Side-chain replacements in a minibinder against a Shewanella sulfotransferase

Target, a sulfotransferase from Shewanella: MKKIAVLGCFRSGTNFSKSILESNFECEVRNNLLGWKHGFLPIISNDSAVTYDVSYDAAYFVTKNPFSFLVSLHKYFVSARLNIKAERDFGDFVKSRIIIFDGSNPNSVQLRFSSPVELWNAMNWNYQSSKDLIHVRYEMLLKHPKATASKLANKLGISAKEQTFVVPKNEVKRMNDKQEYTSLKDMETNKKFKASAYLDNTYMDNFDADAMSFVMANLDAELVERLGYTEMIQALINSK

Starting minibinder: MDEPVEKLINLADQIAEEGKVSPESKKELREALKKVRELVKKGDKDAEDALDYLNDVMNFVAQQR

Here is the predicted structure of the unmutated complex.
């Protein structure tokens, strides 16, 4: 049984990728194996090194295109389930600072980014710069689950189970104004999602001209190209 | 579900409701985290989910400052 580490920026589909791989391949996909699954990897240099003493056989990271990422992240942080104020306007959220940290680690330092676009750039550059991480796009897992997962599994060195390929039923954790749960058990019962909402691009309706201009001005075009999103982003912009 | 996992979830719910980590909860949180992390090392899926949930709450609460 291979032990596979998964990483990804917030809301990039790490849980969906884990579910597909564990359902169809002889592996255990682990969160938090290389530190927090949404955390930055350490940089090793001649003058200083952060040694990560973790046992794993292979690792991958999941990306989501920046527009889908921003919409999903906004929903995550503006949930009315919690009695916590959040930036409710999407356009204002997109331009506002964001803080991330490993809240389960008392030694973690809060990292502050001037916008979620900067977070997308910084975190995905960090993962992309690692020579040992295999990359997968969330959109490819949705559109071509068998082919995408099989290619990923081959690169990870994991064997297929003797079974018909299964796409796990639309089971994802969600938080929104109408989503309620008070325990881990309740979280498991809120696993439905609509792949069509991510495939038919209706999330682009959230971007007015000002928000669109901000995102395009602040995206790292080199990173977008390296992750394979240039053509998709052009198509998304043109479809508005 | 093991008792430390359920306790961690309950603490995360309390943090979410209060919008902060109270001084009274800090010791309990540290103790629960220690036990949950040992379960995560053993591959306990409920423990992993609880840790992720706490992290979601902590990051969400941090945005409010």

All structures and binding effects described here were computed, and none was measured.

The L33F/V40F variant was predicted to bind worse than the starting design. In the binder's second helix, Leu33 had rested against the target's Ser104, and the backbone of Val40 had hydrogen-bonded to the target's Arg30. The variant had no reliable placement on the target. Two aromatic rings may have been too bulky, but their effects could not be separated.

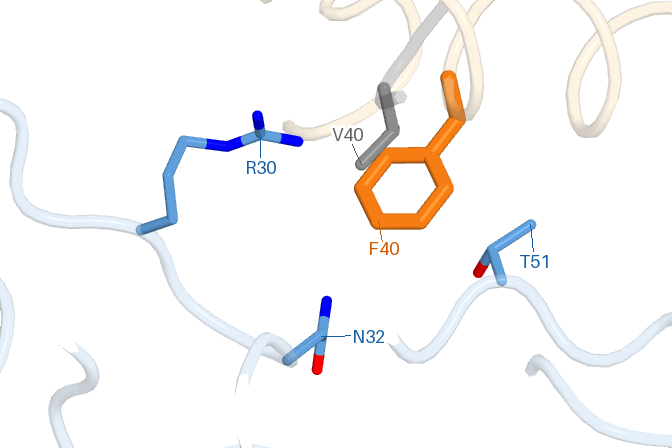
V40F beside the target's Arg30, Asn32 and Thr51, with the old side chain gray, the new one orange and target residues blue. Only one of the repeated predictions is pictured each time, with dashes for its possible hydrogen bonds; the text follows the consensus of the predictions, so the two can differ.

R37L/M58H was inferior by the score. The binder's Arg37, in helix 2, had hydrogen-bonded to the backbone of the target's Ser104, which a leucine side chain cannot do. Met58, in helix 3, had lain against the target's Phe101 and Gly103, where histidine would be more polar and less flexible. With the binding mode uncertain, both explanations remained conjecture.

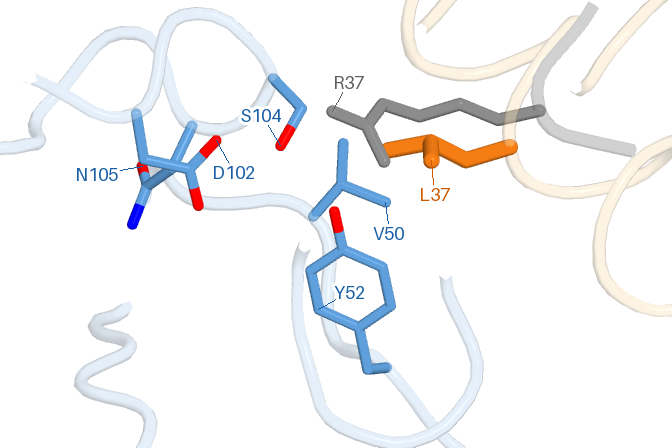
R37L near the target's Val50, Tyr52, Asp102, Ser104 and Asn105.

For K45Y/Q63D, the prediction was much worse binding. The binder's Lys45, early in helix 3, had formed a salt bridge with the target's Glu22 while lying close to the like-charged Lys18. Gln63, at the other end, had packed against the target's Phe77 and Ile99 and hydrogen-bonded to Ile99 and Arg97. No dependable pose emerged. Tyrosine gave up the salt bridge, and a short, charged aspartate probably suited those hydrophobic neighbors poorly.

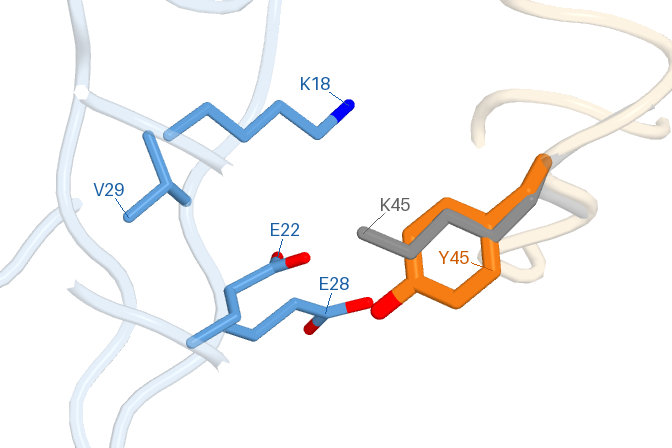
K45Y, overlaid on the earlier design's pose, with the target's Lys18, Glu22, Glu28 and Val29.

A16Q/N59S also proved far inferior by the score. In the binder, Ala16 of helix 1 had only grazed the target's Leu82, Asn83 and Ile84. Asn59 of helix 3 had contacted the target's Trp36 and Phe101 and hydrogen-bonded to the Phe101 backbone. Glutamine may have crowded the first site, or serine underfilled the second, but the model was too uncertain to tell.

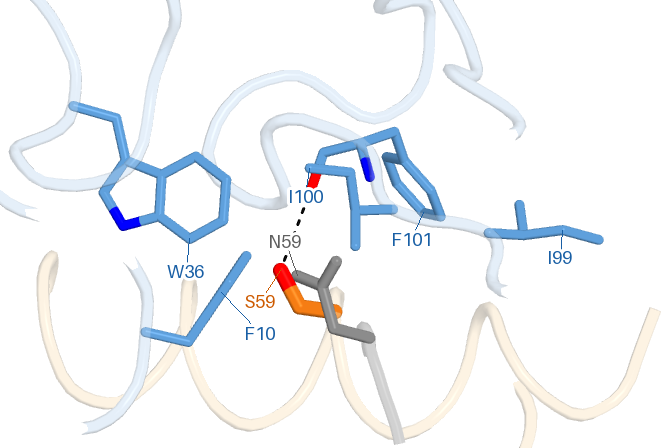
N59S among the target's Phe10, Trp36, Ile99, Ile100 and Phe101.

The A62L/Q64D variant, altered near the end of helix 3, was predicted to bind worse. The binder's Ala62 had touched the target's Phe101, and Gln64 had lain along the target's Ile84 and Lys85. Neither a larger hydrophobe near the ring nor an acid near the lysine yielded a well-defined complex when introduced together.

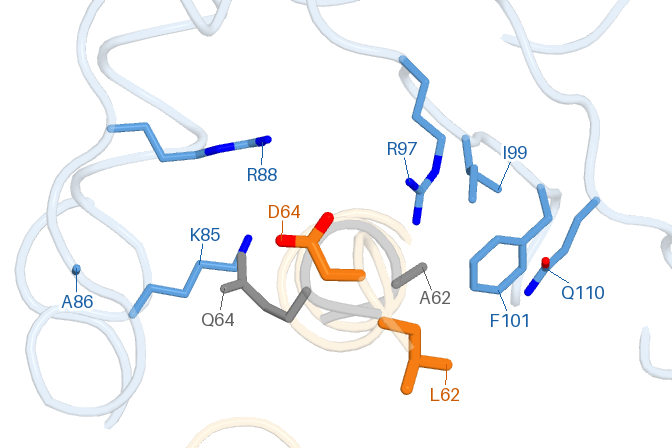
Q64D and A62L with the target's Lys85, Arg97, Ile99 and Phe101.

K41H/G43P came out inferior by the score. The binder's Lys41, in helix 2, had no persistent target contact, and Gly43, in the following loop, only brushed the target's Glu28 and Arg30. These sparse contacts did not explain the result or the uncertain pose. Proline may have strained a turn that relied on glycine's flexibility.

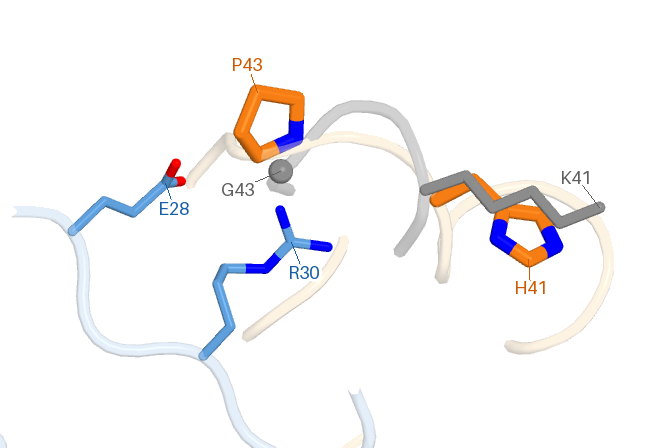
G43P and K41H, overlaid on the earlier design's pose, near the target's Glu28 and Arg30.

E48D, a single replacement in helix 3, was predicted to bind far better. The binder's Glu48 had formed salt bridges with the target's Lys18 and Arg30, packed against Arg30 and Asn31, and hydrogen-bonded to the Asn31 backbone. Asp48 gave up the salt bridges, kept the packing, and hydrogen-bonded to both the backbones and side chains of the target's Asn31 and Asn32. The shorter acid apparently fitted this polar loop more closely.

The binder also shifted. Its Asp49 took over the salt bridge to the target's Lys18, while its Lys41 and Lys45 met the target's Thr51 and Arg30, respectively. Binder residues Leu33 and Arg37 left the target's Ser104, and Val40 lost its bond to the target's Arg30. This variant became the parent sequence.

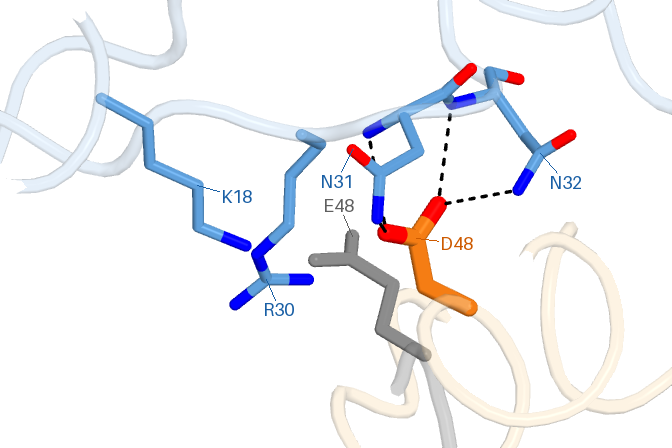
E48D with the target's Lys18, Arg30, Asn31 and Asn32.

Added to that parent sequence, N59T/Q64N was superior by the score. In the shifted pose, the binder's Asn59 had packed against the target's Phe10 and Phe101. Thr59 packed against Phe10 and Ile100 and kept the hydrogen bond to the Phe101 backbone, plausibly because threonine offers both a methyl and a hydroxyl group. The binder's Gln64 had only skimmed the target's Leu82 and Ile84, whereas the shorter Asn64 lay against Ile84 and hydrogen-bonded to the backbones of Asn83 and Lys85.

The backbones of the binder's Ala16 and Glu17 also gained bonds to the target's Asn83, and the binder's Asp49 gained one to the target's Asn31. Neither replacement could be credited alone. The parent sequence now carried E48D/N59T/Q64N.

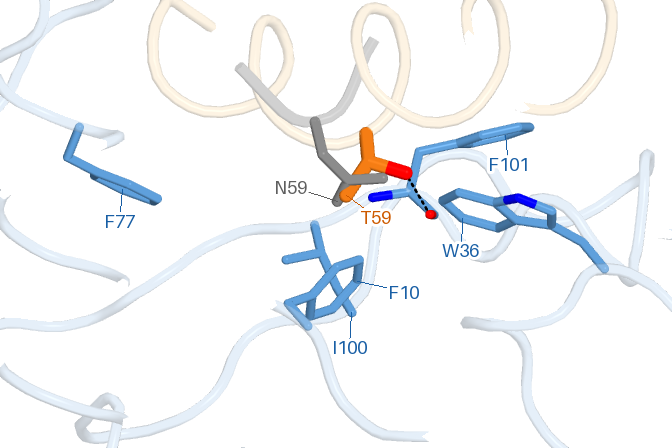
N59T among the target's Phe10, Trp36, Phe77, Ile100 and Phe101.

With F60A, predicted binding was much worse than for the parent sequence. The binder's Phe60, in helix 3, had nestled among the target's Phe10, Leu73, Tyr76, Phe77 and Leu82. Alanine reached only Leu82 and Ile84. The pose moved, and although the binder's Asp48 gained salt bridges to the target's Lys18 and Arg30, helix 1 lost its bonds to the target's Asn83. The ring appeared to be a hydrophobic anchor that those salt bridges could not replace.

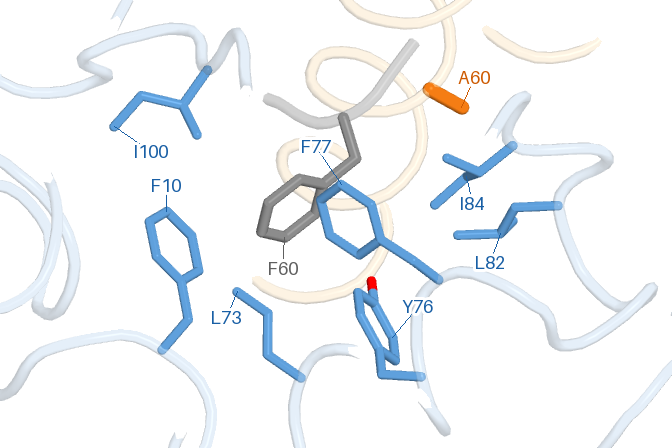
F60A with the target's Phe10, Leu73, Tyr76, Phe77, Leu82 and Ile84.

D52N/Q63T, both in helix 3, was inferior by the score. The binder's Asn52 kept the aspartate's contact with the target's Asn31 and its hydrogen bond to Trp36, but lost the packing and salt bridge with Lys37. The binder's Thr63 retained the Phe77 contact and the bond to the Ile99 backbone on the target, packed against Ile98 instead of Ile99, and added a backbone bond to Arg97. The binder moved back toward the target's Ser104, losing the bonds from its Ala16 and Asn64 to the target's Asn83 and the Asp49 salt bridge. Either replacement could have been responsible.

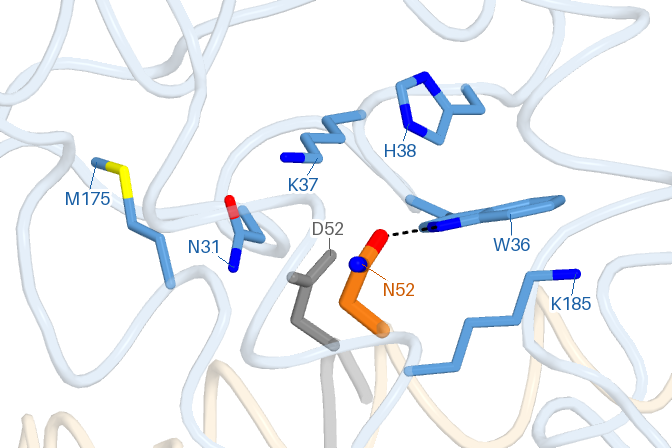
D52N near the target's Asn31, Trp36, Lys37 and His38.

The D52N/F60A variant was predicted to bind far worse, and its position on the target was unresolved. It removed both the charge that paired with the target's Lys37 and the ring that sat beside the target's Tyr76 and Phe77. F60A alone had already caused a large drop, so the share of D52N was unclear.

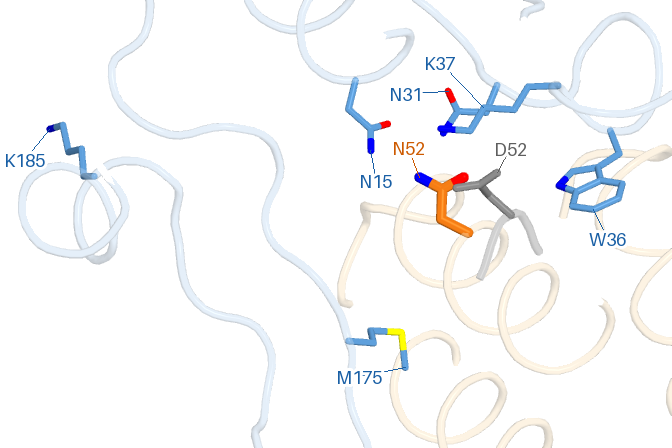
D52N with the target's Asn15, Asn31, Trp36 and Lys37.

On its own, D52N was inferior by the score. The binder's Asn52 again held on to the target's Asn31 and Trp36 but not Lys37, and new contacts from the binder's Leu33, Arg37 and Leu51 to the target's Ser104 did not compensate. Since asparagine is nearly the same shape as aspartate, the negative charge was probably what mattered.

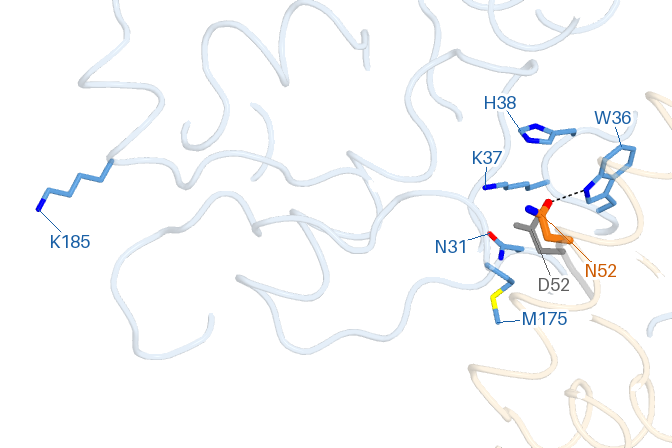
D52N beside the target's Asn31, Trp36, Lys37 and Met175.

D56E/Q63T gave much worse predicted binding. In the middle of helix 3, the binder's Glu56 kept the aspartate's hydrogen bond to the target's Tyr76 and added packing against it. Thr63 again exchanged packing on the target's Ile99 for Ile98. The pose changed, bringing the binder's Asn55 to the target's Asp102 and Gly103 but breaking the bonds from helix 1 to the target's Asn83 and the contact of the binder's Lys45 with the target's Arg30. The longer acid may have displaced the helix, though it was not tested alone.

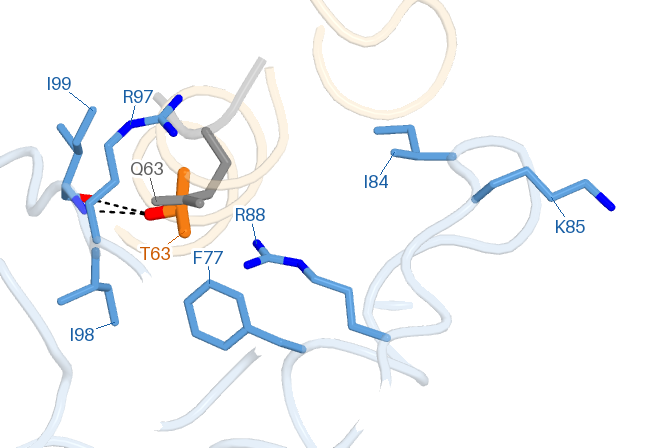
Q63T near the target's Phe77, Arg97, Ile98 and Ile99.

F60A/A62L was far inferior by the score and could not be placed with confidence. The binder's Ala62 had touched the target's Ile99 in the parent sequence. Enlarging it to leucine did not make up for removing the Phe60 ring, a loss that could itself have accounted for the result.

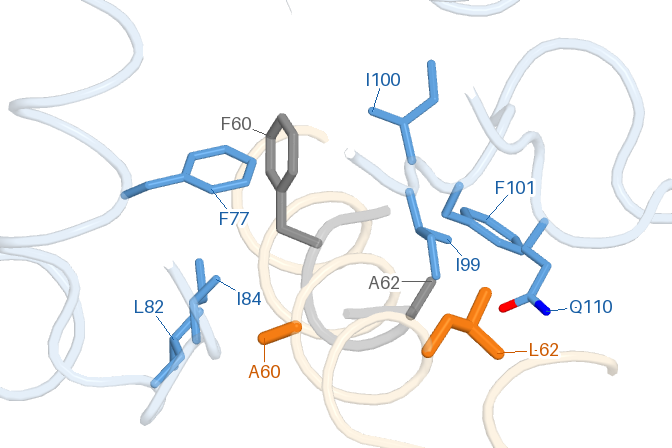
F60A and A62L with the target's Phe77, Leu82, Ile99 and Phe101.

The conservative replacement E18D, in the binder's first helix, was predicted to bind much worse. Glutamate and aspartate alike made only glancing contact with the target's Asn83, so the contacts offered no explanation. Aspartate's lower helix propensity might have unsettled this part of the binder.

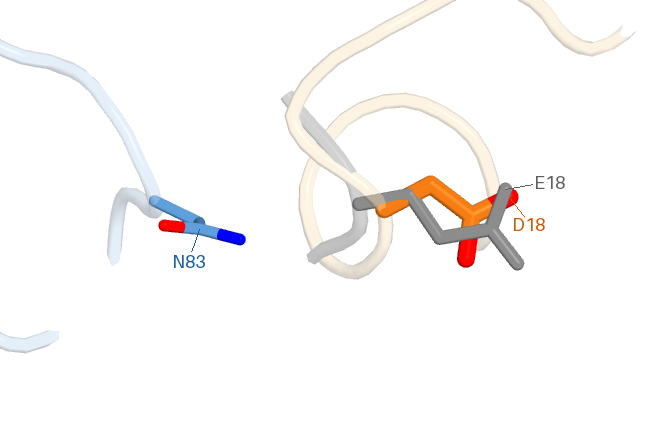
E18D beside the target's Asn83.

For E17K/Q63T, the outcome was far inferior by the score. In helix 1, the binder's Lys17 preserved the glutamate's backbone bond to the target's Asn83. Thr63 once more packed against the target's Phe77 and Ile98 and bonded to Ile99 and Arg97. The binder's Asn64 lost its bonds to the target's Asn83 and Lys85, while contacts with the target's Ser104 returned. The charge reversal and the shorter side chain at 63 were both possible causes.

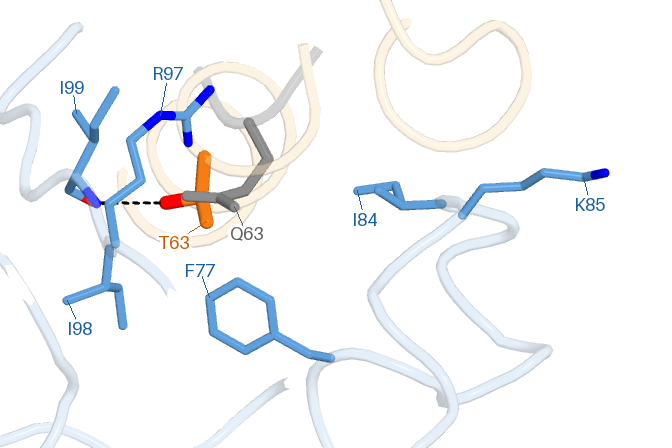
Q63T with the target's Phe77, Ile84, Lys85, Arg97, Ile98 and Ile99.

E17R alone was predicted to bind far worse. The binder's Arg17 kept the backbone bond to the target's Asn83, and the Ser104 contacts reappeared, so the direct contacts did not account for the drop. A positive charge may have been unwelcome near the target's Arg81, which would fit the E17K/Q63T result too.

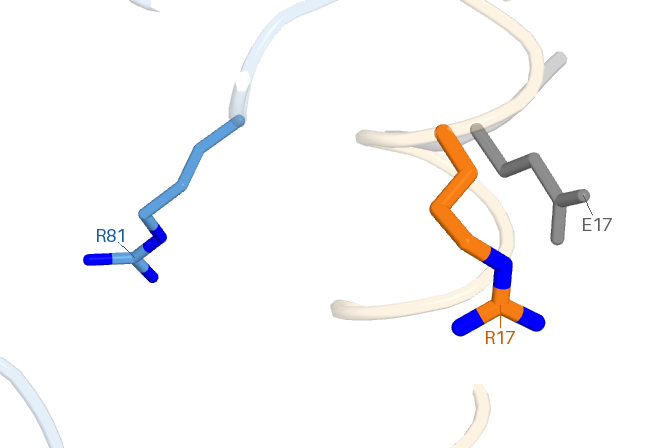
E17R near the target's Arg81.

The best design carried E48D/N59T/Q64N. It had a confidently modelled interface and was predicted to bind far better than the starting design.

Final minibinder: MDEPVEKLINLADQIAEEGKVSPESKKELREALKKVRELVKKGDKDADDALDYLNDVMTFVAQNR

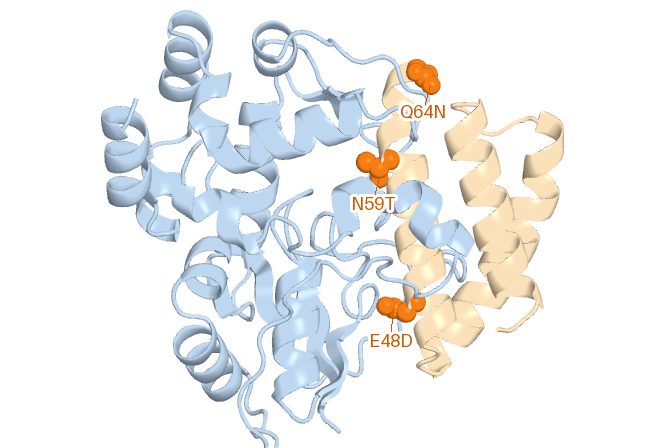
The final complex, with the target pale blue, the binder pale orange and side chains that differ from the start as orange spheres.

The predictions favored a binder whose third helix carried most of the interface, with short acids early in the helix and a hydrophobic anchor near its end. Position 48 preferred aspartate to glutamate, hydrogen-bonding to the target's Asn31 and Asn32 while the binder's Asp49 paired with the target's Lys18. Position 52 favored a negative charge facing the target's Lys37. Position 60 favored phenylalanine's large ring among the target's Phe10, Leu73, Tyr76, Phe77 and Leu82. The binder's Thr59 and Asn64 were favored as a pair, both small polar residues bonding to exposed target backbone. Its Asp56, facing the target's Tyr76, and Gln63, against the target's Phe77 and Ile99, were best retained, although they were only ever changed alongside other residues.

The predictions disfavored shrinking the binder's Phe60 to alanine, neutralizing Asp52, placing a positive charge at 17 and shortening Glu18, even though the last two side chains had little direct contact. Extra contacts with the target's Ser104 repeatedly accompanied worse predicted binding, whereas the best design held the target's Asn31–Asn32 loop at one end and its Asn83–Lys85 loop at the other.